The starting design is a 69-residue minibinder that rests mainly on its fourth helix, with support from its third. Its target is an Activator of Hsp90 ATPase homologue 1/2-like C-terminal domain-containing protein from Pseudomonadota.

Target: MAQRTEALKLRDDELFITRSFDAPLSIVWRMWQEPEHMIRWWGPEGFTVTDLSSDFRPGGAWRVGMTSSMFPKSWSSGEYLEIEPQKRIVLSFAWDDDSGETVPTTITVQFEERAGRTTQHFHQTPFTSVASRDSHVGGWNSLFNKEEQYAAALAKGIQLPQLT

Starting design: MERLKAALEREGLSDEQKETVLSIFLAVFPDGNDENIPQEQLEFIAELGKAGDEDQAWWFIDELHRHNR

On the fourth helix, binder Trp59 sits among target Pro44, Phe47, Met66, Trp95 and Gly139. Its neighbours touch a target helix around Ser135 and a target loop bearing Met70 and Phe71, which the third helix also reaches.

All structures and binding outcomes here are computed predictions, with no assay behind them. Each candidate mutates the reference, the best binder design so far.

## Position 59

What does phenylalanine in place of Trp59 do? It scores far above the starting design and becomes the reference. The smaller ring keeps the same target partners, suggesting a better fit in this largely nonpolar pocket, even though binder Asp55 loses touch with target Asn141.

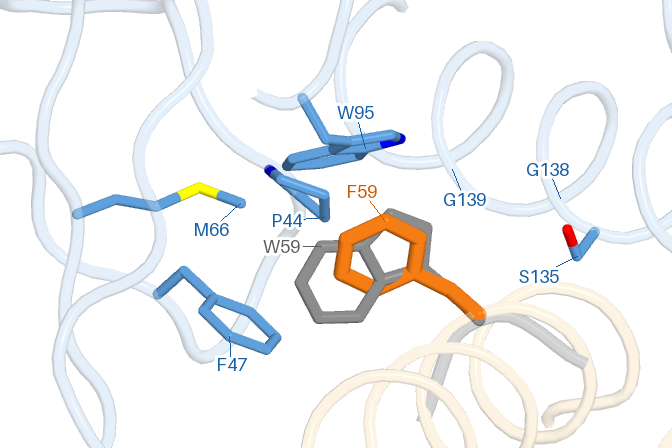
Phenylalanine (orange) in place of Trp59 (gray), with target residues in blue, including Phe47, Met66 and Trp95. Each close-up shows one of several predicted models, with close polar atoms joined by dashes; the discussion ignores those that don't recur across predictions.

## Positions 27 and 41

How do arginine in place of Ala27 and alanine in place of Gln41 fare? They score far below the reference, and the binder has no reliable placement. Ala27 only grazes target Ala131, while Gln41 hydrogen-bonds to the backbone of target Met70. Crowding at the first site or the missing bond at the second could be responsible.

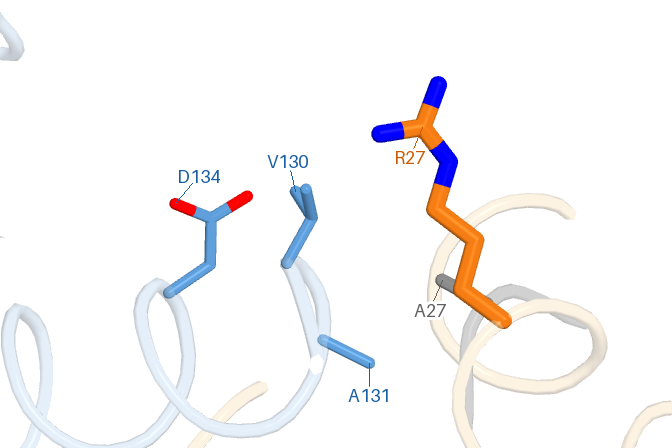
Arginine in place of Ala27, with target Val130, Ala131 and Asp134.

## Positions 55 and 64

What about glycine in place of Asp55 with methionine in place of Leu64? The pair is predicted to weaken binding sharply. Methionine keeps leucine's contact with target Phe71, but glycine loses aspartate's salt bridge to target Arg4 and hardly reaches Gly138. Glycine may also loosen the helix, though neither mutation is tested alone.

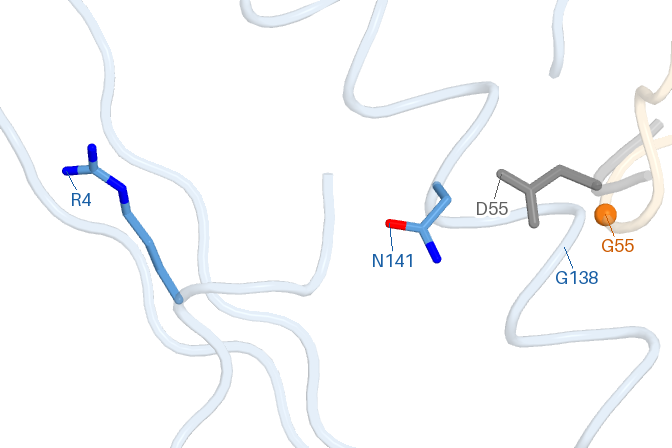
Glycine in place of Asp55, with target Arg4, Gly138 and Asn141.

## Positions 59 and 64

What follows from leucine in place of Phe59 and tryptophan in place of Leu64? The candidate scores far below the reference and has no dependable bound position. Leucine may underfill the pocket, or tryptophan may crowd target Phe71.

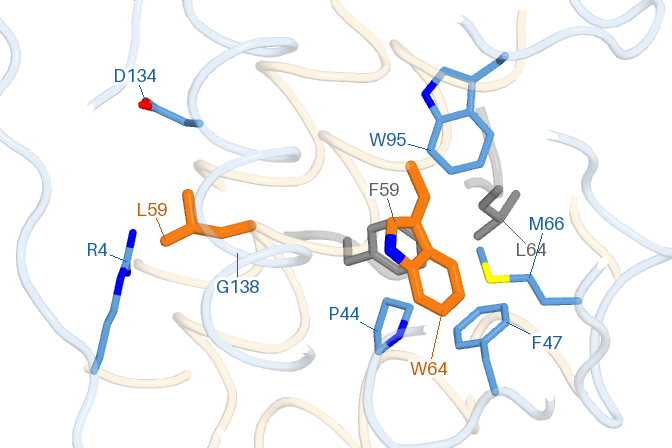
Leucine in place of Phe59 and tryptophan in place of Leu64, overlaid on the earlier pose, with target Phe47, Met66 and Trp95.

## Position 56

Does asparagine in place of Gln56 matter? It is expected to help and is carried forward. The shorter amide keeps a hydrogen bond to target Glu45 and adds one to Ser142. That extra bond plausibly outweighs a new close approach between two negative charges, binder Asp53 and target Glu45.

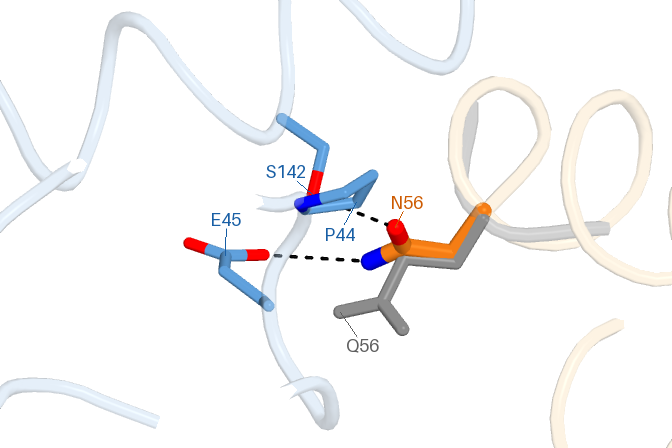
Asparagine in place of Gln56, with target Pro44, Glu45 and Ser142.

## Positions 7 and 44

How does the design respond to valine in place of Ala7 and histidine in place of Phe44? It scores above the reference and replaces it. Position 7, on the first helix, stays off the target, while histidine leans on target Met70 as phenylalanine does. Binder Glu63 now reaches target Phe47, but the contacts do not single out either mutation.

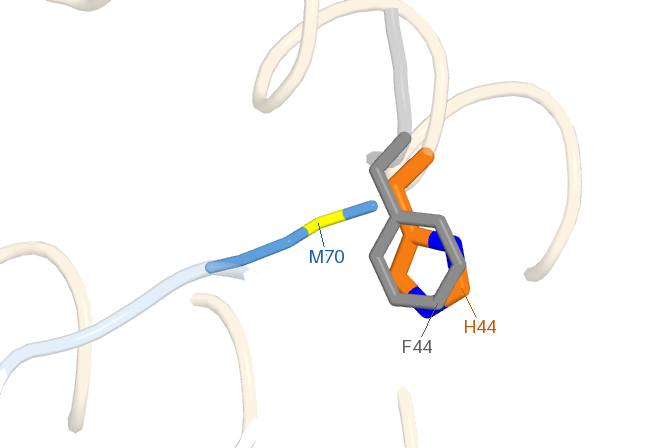
Histidine in place of Phe44, with target Met70.

## Position 55

What does glutamate in place of Asp55 bring? It is predicted to weaken binding. Glutamate keeps the contacts with target Gly138 and Asn141 and even adds a salt bridge to Arg4. The contacts do not explain the loss, though the longer chain may fit less comfortably.

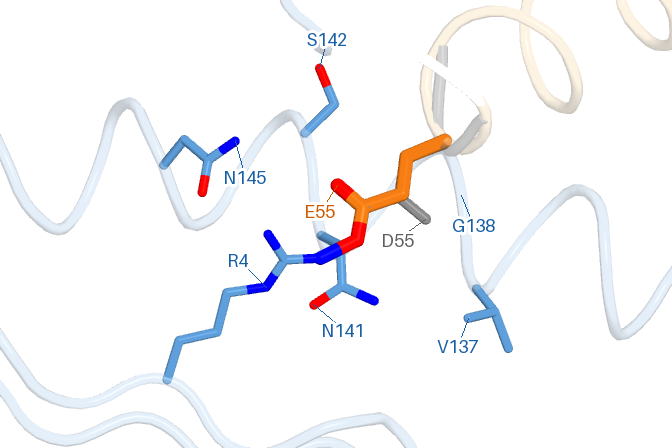
Glutamate in place of Asp55, with target Arg4, Gly138 and Asn141.

## Positions 60 and 62

What happens with alanine in place of Phe60 and phenylalanine in place of Asp62? Together they are predicted to strengthen binding, and both are kept. Alanine gives up target Met70 but retains Phe71, which binder Gln41 and His44 now also touch. Where aspartate meets only target Ser135, phenylalanine also reaches Trp95, Glu101 and His136. Covering this surface while removing a negative charge near Glu101 may help, although the credit belongs to the pair.

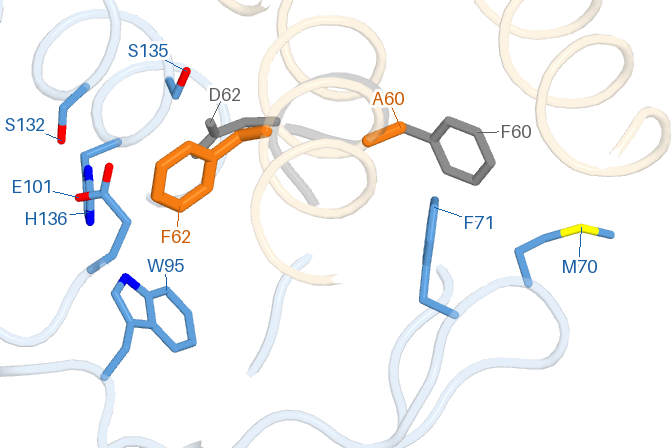
Phenylalanine in place of Asp62 and alanine in place of Phe60, with target Phe71, Trp95, Glu101 and His136.

## Position 40

Does lysine in place of Glu40 make a difference? It scores about level with the reference, which stands. Glutamate only brushes target Ser69 and Met70, whereas lysine lies against Met70. Charge seems to matter little at this edge.

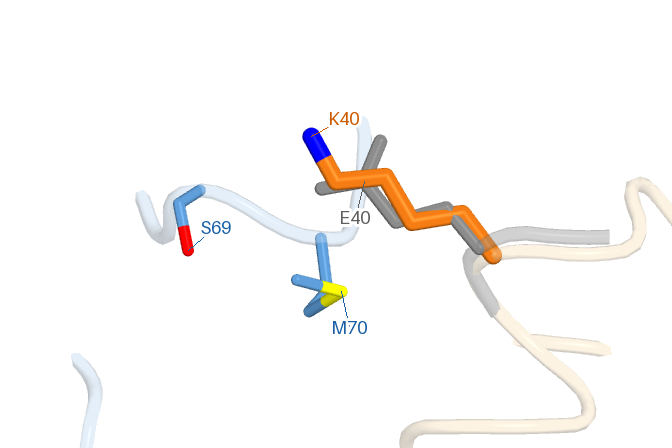
Lysine in place of Glu40, with target Ser69 and Met70.

## Another look at position 55

How does tyrosine in place of Asp55 compare? It is expected to hurt. The ring touches target Gly138 and Asn141 but loses the salt bridge that Asp55 makes to target Arg4 in this reference. Since glutamate makes that bridge and also falls short, size is the likelier shared problem.

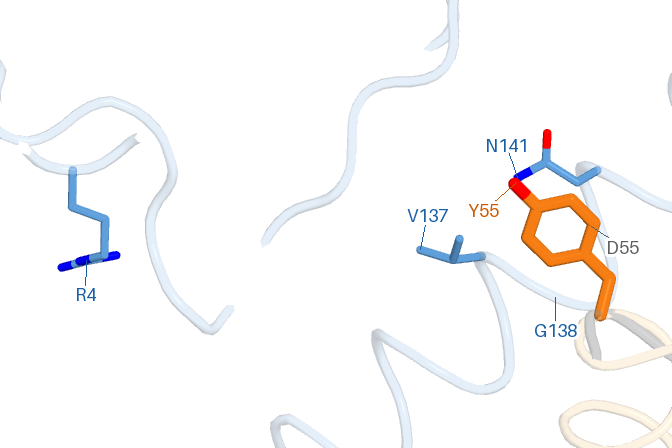
Tyrosine in place of Asp55, with target Arg4, Gly138 and Asn141.

## Position 55 again

And asparagine in place of Asp55? Predicted binding is essentially unchanged, so aspartate stays. Asparagine keeps target Gly138 but loses Arg4 and Asn141. Its similar shape apparently suffices, suggesting that size matters more here than charge.

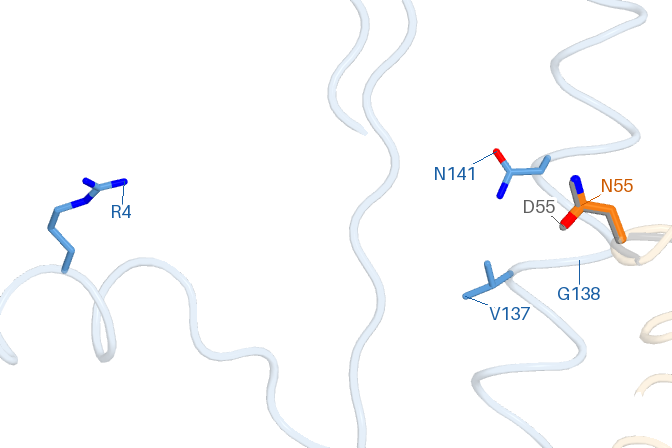
Asparagine in place of Asp55, with target Arg4, Gly138 and Asn141.

## Position 69

What comes of phenylalanine in place of Arg69? It roughly ties with the reference and is not adopted. The binder's end residue trades a hydrogen bond to the backbone of target Ser99 for contact with target Pro72, and neither arrangement seems decisive.

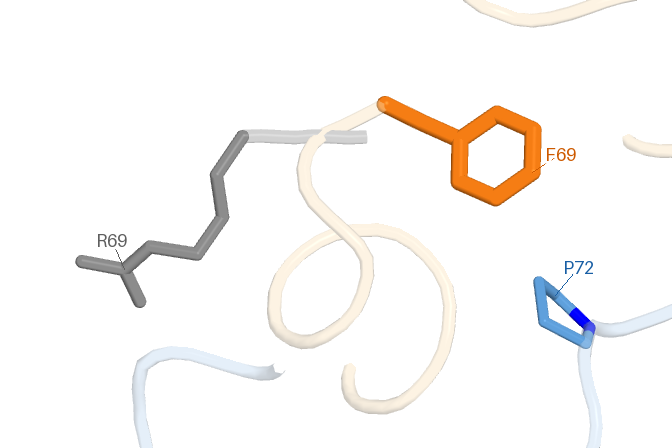
Phenylalanine in place of Arg69, with the old binder overlaid on the new pose beside target Pro72.

## Positions 44 and 58

Where do valine in place of His44 and serine in place of Trp58 leave the design? It scores below the reference. Valine keeps target Met70 but loses Phe71, and serine scarcely reaches target Asp134 and Ser135, which tryptophan covers. Either loss of a ring could account for the decline.

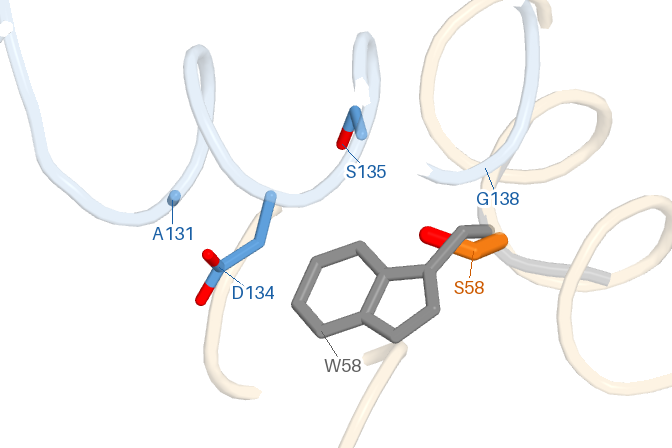
Serine in place of Trp58, with target Asp134 and Ser135.

## Positions 1 and 64

What is the effect of proline in place of Met1 and alanine in place of Leu64? They are expected to help, and the candidate becomes the reference. Position 1 makes no lasting target contact either way, and alanine only skims target Phe71, where leucine rests against it. Contacts alone do not explain the gain, though alanine may ease crowding.

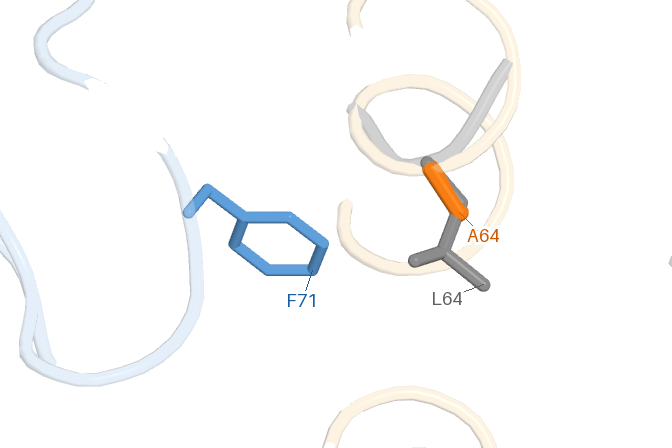
Alanine in place of Leu64, with target Phe71.

## Positions 59 and 67

How do tyrosine in place of Phe59 and asparagine in place of His67 perform? They are predicted to weaken binding greatly. Tyrosine loses target Met66 and Trp95, perhaps because its hydroxyl suits the pocket poorly. Asparagine keeps target Pro72 but loses histidine's hydrogen bond to target Ser74, and the bonds from binder Glu63 and Arg66 to that serine vanish too. Either mutation could be the cause.

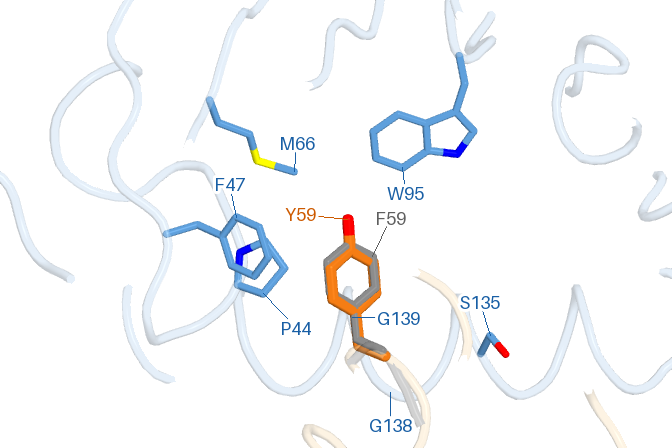
Tyrosine in place of Phe59, with target Phe47, Met66 and Trp95.

## Positions 63 and 64

What results from aspartate in place of Glu63 and leucine in place of Ala64? The pair scores far below the reference, with no trustworthy docking. Glu63 lies against target Phe71 and hydrogen-bonds to Ser74, which aspartate may be too short to do. Earlier references tolerate Leu64, so suspicion falls mainly on position 63.

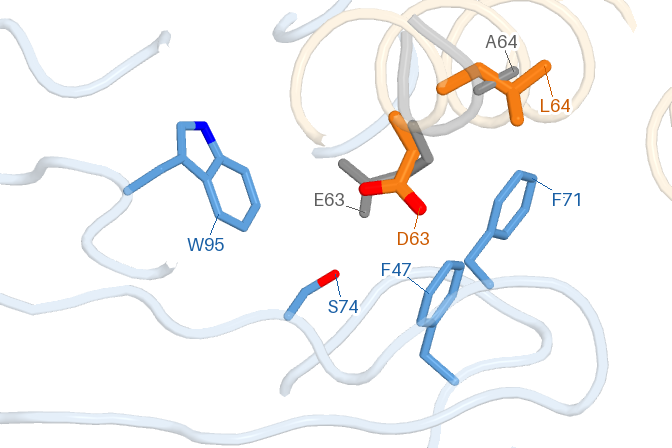
Aspartate in place of Glu63 and leucine in place of Ala64, overlaid on the earlier pose, with target Phe71 and Ser74.

## Positions 63 and 64 again

What about lysine in place of Glu63 with proline in place of Ala64? These are expected to hurt badly, and the binder's placement is uncertain. Lysine cannot accept a hydrogen bond from target Ser74 as glutamate can, and proline may break the main binding helix.

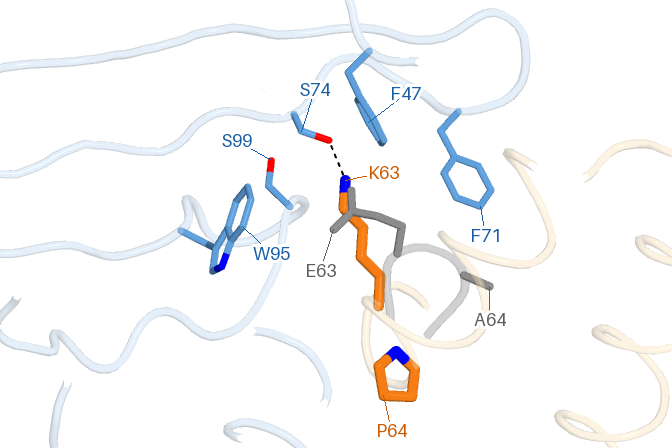
Lysine in place of Glu63 and proline in place of Ala64, with target Phe71 and Ser74.

## Positions 62 and 66

How do tyrosine in place of Phe62 and phenylalanine in place of Arg66 fare? They score about even with the reference, which remains. Tyrosine adds hydrogen bonds to target Trp95 and Glu101. Phenylalanine still touches target Ser99 but gives up arginine's hydrogen bonds to target Ser74 and Ser99 and its salt bridge to Asp97. Gains and losses may cancel.

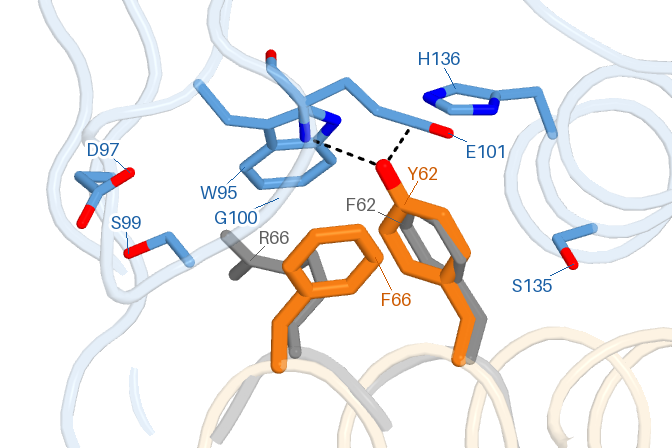
Tyrosine in place of Phe62 and phenylalanine in place of Arg66, with target Trp95, Asp97, Ser99 and Glu101.

## What the target favors

The best design overall carries Pro1, Val7, His44, Asn56, Phe59, Ala60, Phe62 and Ala64. It scores far above the start, with a confidently modelled interface.

Final design: PERLKAVLEREGLSDEQKETVLSIFLAVFPDGNDENIPQEQLEHIAELGKAGDEDNAWFAIFEAHRHNR

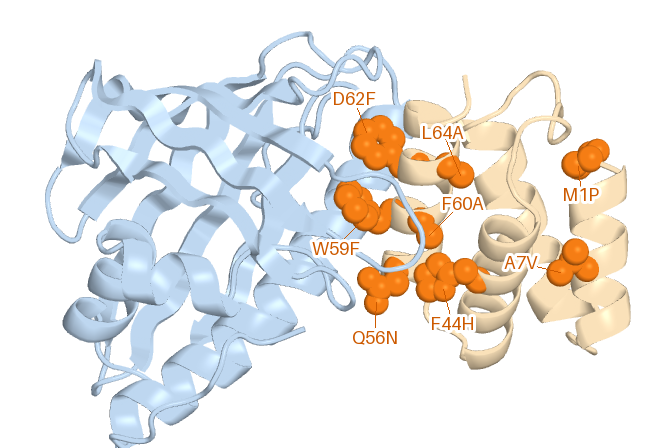
The final complex, with the target pale blue, the binder pale orange and side chains that differ from the start as orange spheres.

The predictions favor a fourth helix anchored by phenylalanine at 59, in the pocket of target Phe47, Met66 and Trp95. Around it they favor aspartate or asparagine at 55, and asparagine at 56 to bond with target Glu45 and Ser142.

Evidence from paired mutations points to aromatic rings at 58 and 62 against the target helix, and alanines at 60 and 64 beside target Phe71. It also supports keeping binder Gln41 and His44 against target Met70, and binder Glu63 and His67 bonded to target Ser74. Positions 40 and 69 appear tolerant.

The predictions disfavor longer or bulkier residues at 55. With less certainty about the cause, they also warn against leucine or tyrosine at 59, replacing Glu63, arginine at 27, and glycine or proline within the binding helix.